# Nanobody variants against UPF0122 protein GX755_01120

The target is UPF0122 protein GX755_01120 from a Syntrophomonadaceae bacterium.

Target sequence: MEKVSRMALLLDFYGGLLTDKQRRVFELYYDHNLSLGEIAEECRISRQAVHDLLKRSEKSLESYELRLGLLDKFQRNQRKIKEALNWLKTLPQDGQGVETIDRISNLLYEIMDVEDDSHRV

Starting nanobody, numbered sequentially along the chain: QVQLVESGGGLVQAGGSLRLSCAASGFTFNVWRMEWYRQAPGKEREGVASIGFTGHGTRYADSVKGRFTISRDNAKNTVYLQMNSLKPEDTAVYYCNVKDFDPNLRLTSYWGQGTQVTVSA

Backbone model:
């Protein structure tokens, strides 16, 4: 997984554990794609302070993931759900099995949405 | 590239009917749940109807139950919204939506550009 994508996902899971300043700087960089200079202007701090806050925030987020494993668990679960949906495609789409296929797929869909709801998105 | 293109909107008198279409490309249509949303001026986008990948498992917002019917044609990669007994409060831009896994295994929404429906008194 690309670093930018990983950090954005870790922010989704653990951003509430960062200080307000750390979270704001991290969001501006990873979610809004601002440069260090642009963030420095926006937040009225030096570029070095932005860089240091980002580095500290990255280390904190990785430390939380090391201890809690929420992103890893999410990705493993999503991979299993995707595999289950792919198996459902191999079943006959005729009248006798269709309702059962729809029921199973709706449950899997709800599980995927509930996983996103843990982030309040 | 995933694309969703809505069509079939227009101006209609209260009590009239319209049929919206959403042509889908760039993904496997018969795998994913397809949904219709709408957004009236000054309001948040709200869900209208959804349908499972087999053509079953339909759901409707309370405000449209009994008046709107969602259907899909997997051979044409198209989802439809039949809107009957239209009311001025149904005036909105209507969007189709599909959710699919991104490269990070996150469920991501893809949206069409929307089609305007205007219901005159």
């Amino acid at each position: 997984m690309e670093k930018v994508s990983r950090m954005a996902l870790l922010l989704d899971f653990y951003g509430g554990l960062l200080t307000d300043k750390q979270r704001r700087v991290f969001e501006l960089y990873y979610d809004h794609n601002l440069s260090l200079g642009e963030i420095a202007e926006e937040c009225r701090i030096s570029r070095q302070a932005v860089h240091d806050l980002l580095k500290r925030s990255e280390k904190s987020l990785e430390s939380y993931e090391l201890r809690l494993g929420l992103l890893d668990k999410f990705q493993r679960n999503q991979r299993k759900i995707k595999e289950a949906l792919n198996w459902l495609k191999t079943l006959p789409q005729d009248g006798q099995g269709v309702e059962t296929i729809d029921r199973i797929s709706n449950l899997l869909y709800e599980i995927m949405d509930v996983e996103d709801d843990s982030h309040r998105v | 590239q995933v694309q969703l293109v809505e069509s079939g909107g227009g101006l209609v008198q209260a009590g009239g009917s319209l049929r919206l279409s959403c042509a889908a490309s760039g993904f496997t249509f018969n795998v994913w749940r397809m949904e219709w949303y709408r957004q009236a001026p000054g309001k948040e986008r709200e869900g209208v109807a959804s349908i499972g990948f087999t053509g079953h498992g339909t759901r409707y917002a309370d405000s449209v139950k009994g008046r709107f019917t969602i259907s899909r044609d997997n051979a044409k990669n198209t989802v439809y919204l039949q809107m009957n007994s239209l009311k001025p409060e149904d005036t909105a831009v209507y969007y189709c939506n599909v959710k699919d896994f991104d490269p990070n295994l996150r469920l991501t929404s893809y949206w069409g550009q929307g089609t305007q429906v205007t219901v005159s008194a």

All structures and binding effects here are predicted by computation, and none is an experimental finding.

## 1. F101N + L105V

What F101N + L105V does to predicted binding, relative to the starting design, is reduce it. In CDR3, an aromatic ring becomes a small amide and a leucine shortens to valine. Neither design can be placed reliably on the target, so no contacts explain the difference. The starting design remains the reference, the best design so far.

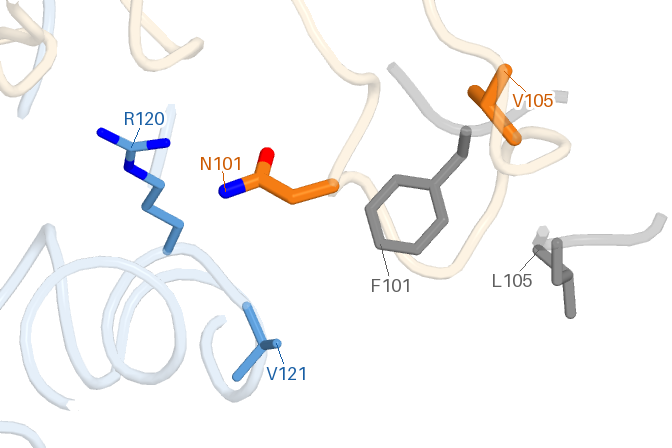
F101N + L105V near target Arg120 and Val121, with the old binder laid onto the new pose, old side chains in gray, new ones in orange and target residues in blue. Only one of the repeated predictions is pictured each time, with dashes for its possible hydrogen bonds; the discussion ignores those that don't recur across predictions.

## 2. F101Y + L105N

Here's what F101Y + L105N does to this binder: it lowers predicted affinity. The same CDR3 positions become more polar, one gaining a hydroxyl and the other an amide. The binding geometry is still uncertain, and both changes are dropped.

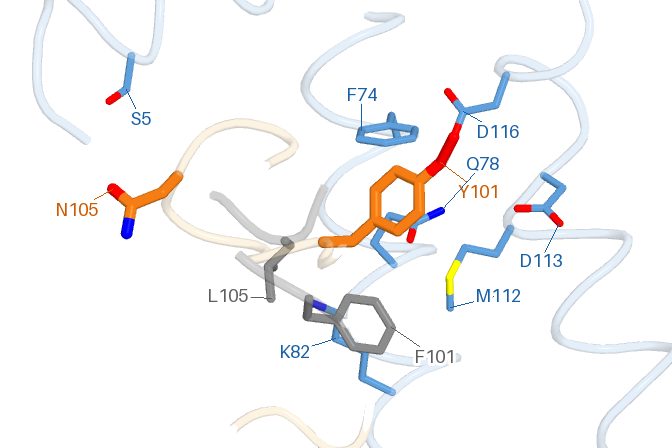
F101Y + L105N with target Ser5, Phe74, Gln78, Lys82, Met112, Asp113 and Asp116.

## 3. T54N + L107H

The T54N + L107H variant is compared with the reference, and its predicted binding is worse. CDR2 trades a branched threonine for an amide, and CDR3 a leucine for a polar ring. Without a dependable complex the cause stays open, and neither change is kept.

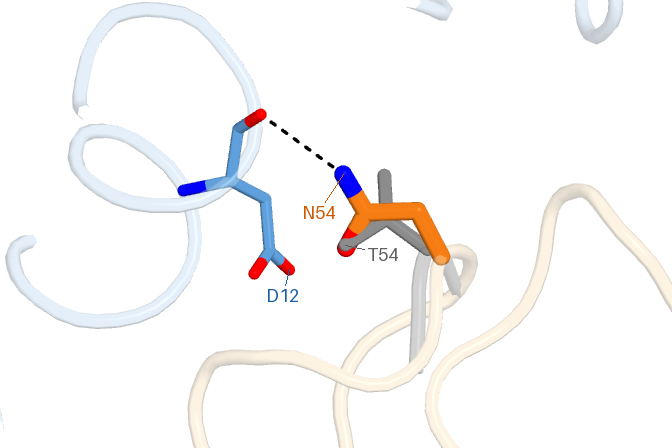
T54N near target Asp12, with the old binder laid onto the new pose.

## 4. L105M + R106K

The modelled effect of L105M + R106K is to weaken binding. Both CDR3 changes are conservative, preserving a hydrophobic side chain and a positive charge. There are again no trustworthy contacts to interpret, and the reference stands.

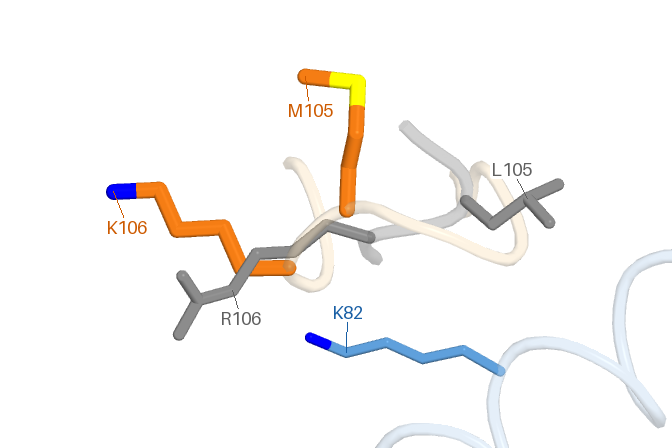
L105M + R106K near target Lys82, with the old binder laid onto the new pose.

## 5. V31Y + K99R

Here's what V31Y + K99R is expected to do: lower affinity. It puts a large aromatic residue in CDR1 and a broader positive group in CDR3. The nanobody still finds no well-defined position, and the pair is set aside.

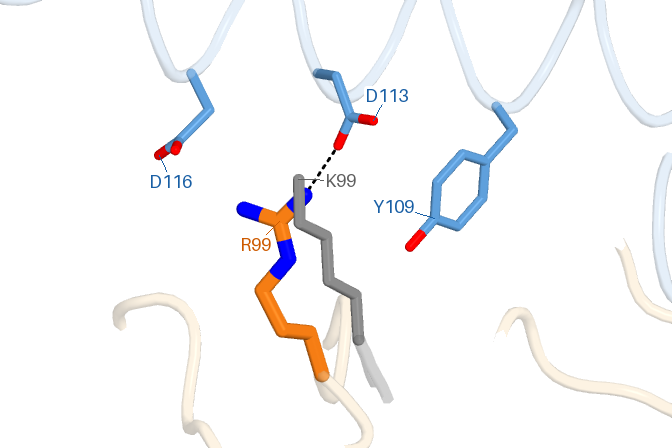
K99R with target Tyr109, Asp113 and Asp116.

## 6. F53Y + T54V

Against the reference, F53Y + T54V is judged worse in computed binding. One CDR2 residue gains a hydroxyl while its neighbour loses one. The placement is too uncertain to suggest a reason, so the starting design continues unchanged.

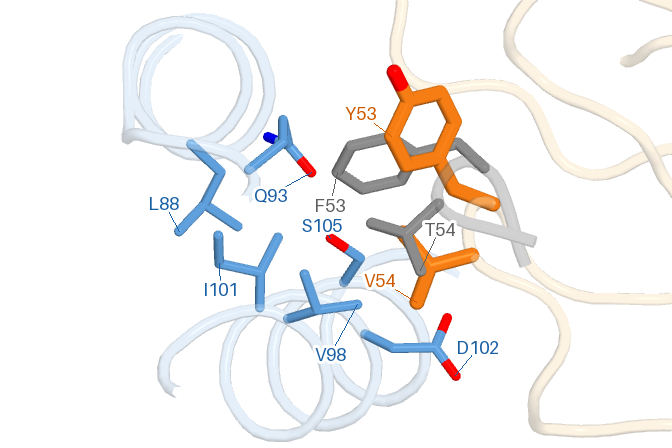
F53Y + T54V with target Leu88, Gln93, Val98, Ile101, Asp102 and Ser105.

## 7. V31I + P103D

What V31I + P103D does to predicted binding is improve it greatly. The nanobody now has a well-defined position on the target. Its Ile31, in CDR1, lies against the helical target residues Lys82, Leu85, Asn86 and Lys89, and its backbone hydrogen-bonds to target Tyr109. Isoleucine's extra carbon plausibly helps fill a surface made of leucine and the nonpolar stems of lysines.

Binder Asp103, in CDR3, makes no persistent target contact, although removing a proline could let the loop adopt a different shape. The two contributions cannot be separated. This variant becomes the reference.

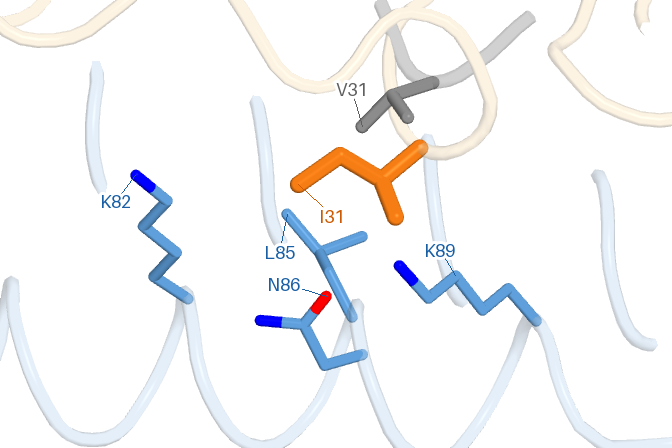
V31I with target Lys82, Leu85, Asn86 and Lys89.

## 8. V48P + S50P

Here's what V48P + S50P does to this binder: it sharply lowers predicted affinity. In the reference, framework Val48 and CDR2 Ser50 only graze target Val121, yet the variant has no reliable placement at all. Proline lacks a backbone NH and fits poorly in a β-strand, so distortion of the nanobody is a likelier cause than the loss of such light contacts. Both changes are discarded.

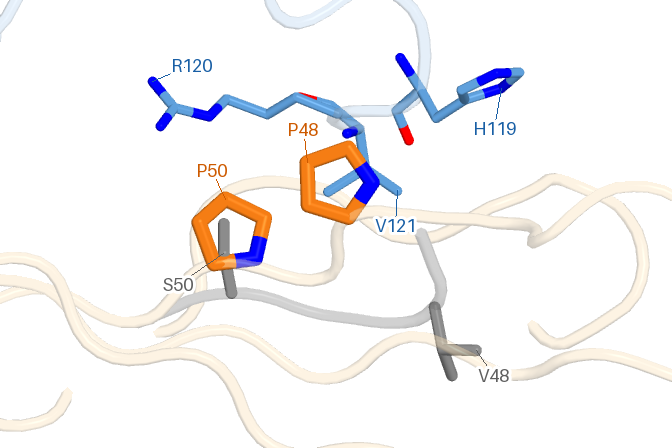
V48P + S50P near target His119, Arg120 and Val121, with the variant laid onto the earlier design's pose.

## 9. A49R + G52P

Set against the reference, A49R + G52P is predicted to bind far worse. Framework Ala49 had only brushed target Val121, as CDR2 Gly52 had target Asp102, and the complex now becomes uncertain. A bulky charge in a small framework position, a stiffened CDR2 backbone, or both may be responsible. Neither is retained.

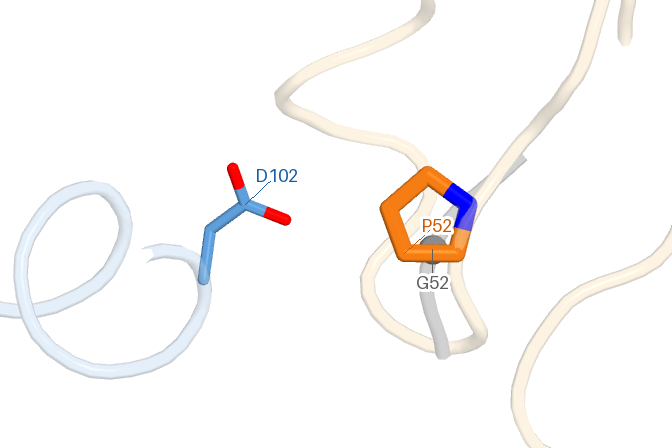
G52P with target Asp102.

## 10. I31V + G52Q

The computed effect of I31V + G52Q is to reduce binding. Binder Val31 keeps only a faint contact with target Lys89, losing the rest of the isoleucine's packing and the backbone hydrogen bond to target Tyr109. Binder Gln52 rests against target Asp102 and hydrogen-bonds to target Asn106, while binder Thr54 and the backbone of Gly57 gain hydrogen bonds to that same aspartate.

Elsewhere, binder Arg33 loses its salt bridge to target Asp102 and its backbone hydrogen bond to target Tyr109, and binder Phe53 leaves target Leu88. The new polar contacts apparently fail to cover these losses. The reference stays.

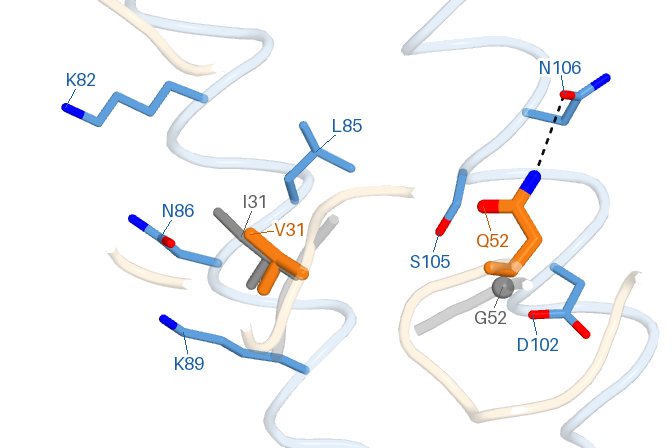
I31V + G52Q with target Lys82, Leu85, Asn86, Lys89, Asp102, Ser105 and Asn106.

## 11. G52L + K99R

Here's what G52L + K99R does in the model: it raises affinity. Binder Leu52 fills space against target Asp102 and Asn106 that glycine left largely empty. Binder Thr54 gains a hydrogen bond to target Asp102, while binder Arg33 gives up its salt bridge there.

In CDR3, Lys99 paired with both Asp113 and Asp117 of the target. Arg99 keeps only the first salt bridge and still sits near the like charge of target Arg120. The contacts make leucine the more obvious source of the gain, but it is not tested alone. Both changes enter the reference.

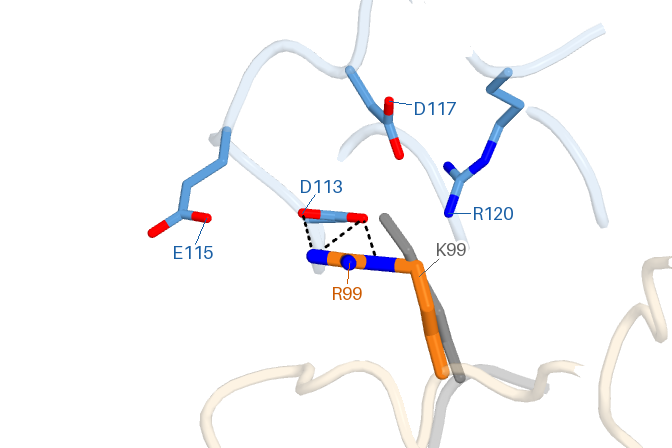
K99R with target Asp113, Glu115, Asp117 and Arg120.

## 12. T54S + L105G

The T54S + L105G variant is judged far worse than the reference in predicted binding. Binder Thr54 had nestled among target Gln93, Val98, Ile101 and Asp102, hydrogen-bonding to the last. Binder Leu105 had lain along target Gln75, Gln78 and Arg79, with a backbone hydrogen bond to Gln78. Removing a methyl group from one and the whole side chain from the other leaves no dependable complex. Lost packing, or a floppier CDR3, could explain this. The variant is dropped.

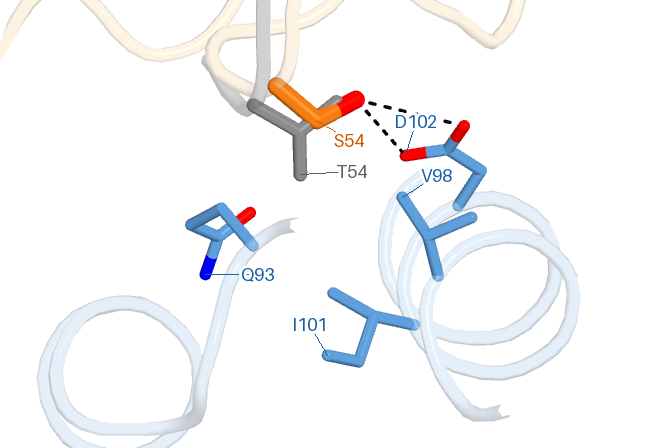
T54S with target Gln93, Val98, Ile101 and Asp102.

## 13. R99S + R106D

What R99S + R106D does to expected binding is reduce it severely. In the reference, binder Arg99 forms a salt bridge with target Asp113, and binder Arg106 forms one with target Asp12 while leaning on target Leu9 and Phe74. Serine removes the first charge and aspartate reverses the second, and the placement becomes unreliable. These acidic sites probably need positive partners, though the two losses cannot be weighed separately. Both arginines stay.

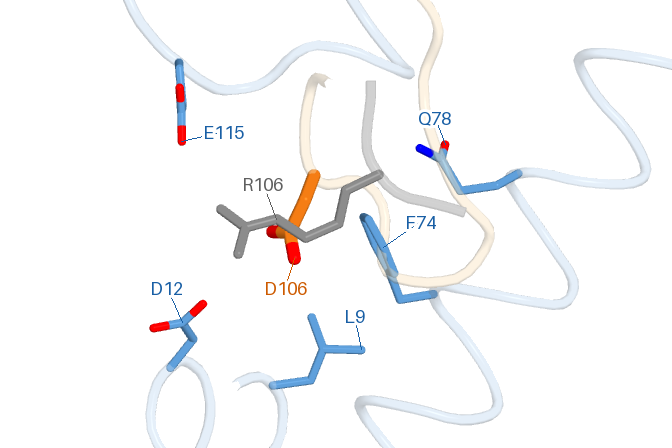
R106D near target Leu9, Asp12, Phe74, Gln78 and Glu115, with the variant laid onto the earlier design's pose.

## 14. V48I + N104Y

Here's what V48I + N104Y does to this binder: it leaves predicted affinity about the same. Framework Ile48 skims target Val121 just as valine did. In CDR3, Tyr104 keeps the asparagine's contact with target Leu9 and backbone hydrogen bond to target Gln75. It also reaches target Met1 and Ser5, hydrogen-bonding to the serine. These additions at the target's N-terminus bring no evident benefit, and the reference is unchanged.

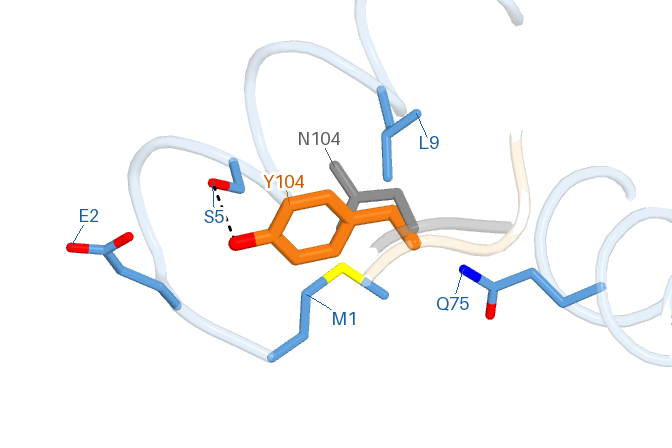
N104Y with target Met1, Glu2, Ser5, Leu9 and Gln75.

## 15. D100E + F101Q

Compared with the reference, D100E + F101Q is predicted to bind better. In CDR3, Asp100 had no lasting target contact, whereas the longer Glu100 reaches target Lys82 to form a salt bridge. Binder Phe101 had covered target Gln78, Lys82 and Met112. Gln101 gives up the methionine, stays against the lysine and hydrogen-bonds to the backbone of Gln78.

Binder Trp32 also gains contact with target Lys82, while binder Asn30 loses a hydrogen bond to target Lys89. The pair seems to suit that central lysine, matching its charge and flanking its stem. Both changes are carried forward.

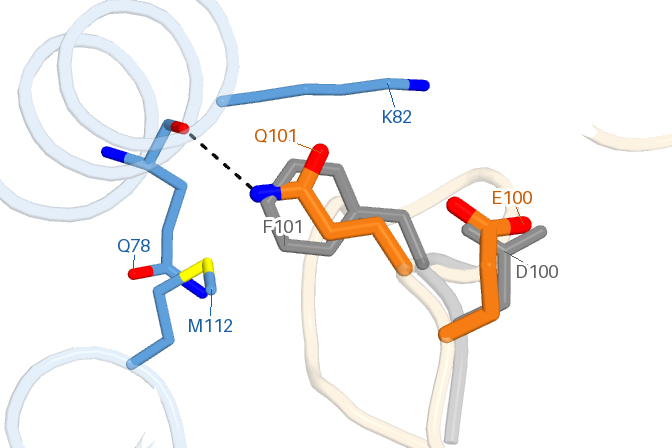
D100E + F101Q with target Gln78, Lys82 and Met112.

## 16. I31V + L52N

The predicted effect of I31V + L52N is to weaken binding. Binder Val31 retains target Leu85 and Lys89 and the backbone hydrogen bond to Tyr109, but no longer reaches Lys82 or Asn86. Binder Asn52 touches and hydrogen-bonds to target Asp102, but loses leucine's contact with Asn106. Binder Glu100 and Gln101 both lose hold of target Lys82.

As in variant 10, valine at 31 combined with an amide at 52 adds hydrogen bonding yet fares worse. Reduced packing around Lys82 is a plausible cause, although neither change is isolated. The reference is kept.

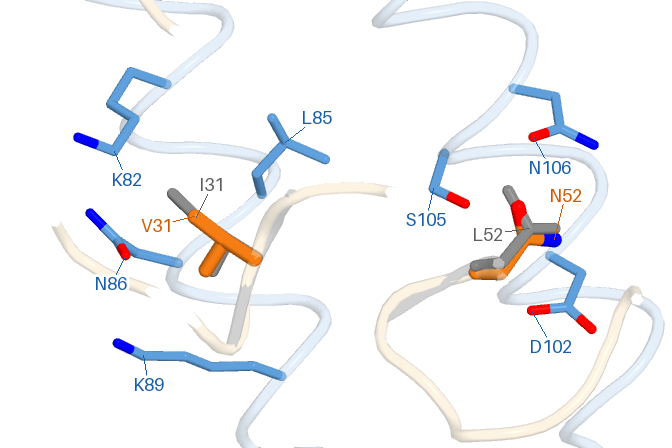
I31V + L52N with target Lys82, Leu85, Asn86, Lys89, Asp102, Ser105 and Asn106.

## The best design and what the target favors

The best design is variant 15, carrying V31I + G52L + K99R + D100E + F101Q + P103D. It has a confidently modelled interface and is predicted to bind far better than the start.

Final sequence: QVQLVESGGGLVQAGGSLRLSCAASGFTFNIWRMEWYRQAPGKEREGVASILFTGHGTRYADSVKGRFTISRDNAKNTVYLQMNSLKPEDTAVYYCNVREQDDNLRLTSYWGQGTQVTVSA

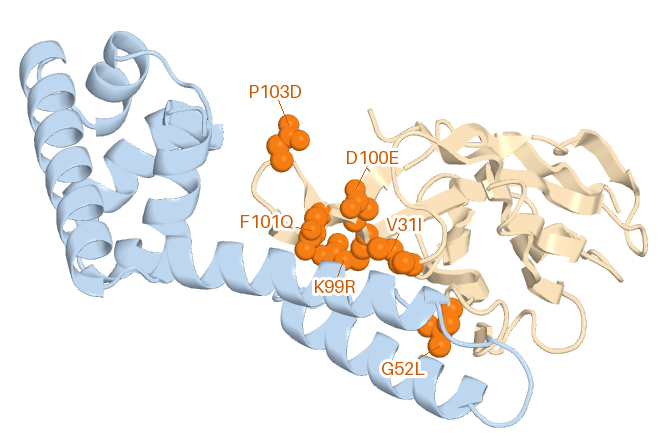
The whole final complex, with the target in pale blue, the binder in pale orange and the side chains that differ from the start as orange spheres.

The predictions favor close packing along the target's helices. In CDR1, Ile31 and Trp32 cover the surface around target Lys82, Leu85 and Tyr109. In CDR2, Leu52 meets target Asp102 and Asn106, Phe53 meets Leu88 and Ile101, and Thr54 combines packing against Val98 with a hydrogen bond to Asp102. In CDR3, Leu105 lies along target Gln75, Gln78 and Arg79.

They also favor matched charges with enough reach: positive side chains at binder positions 99 and 106 for target Asp113 and Asp12, and glutamate at 100, beside glutamine at 101, for target Lys82. Binder Glu35 pairs with Arg120 on the target's tail, and the framework holds target His119.

Because the changes come in pairs, these preferences are inferences. The predictions argue against prolines at 48, 50 and 52, a bulky charge at 49, shrinking the side chains at 31, 54 and 105, and stripping positive charge from 99 and 106. An added hydrogen bond is no assurance of better predicted binding, especially when packing is lost with it.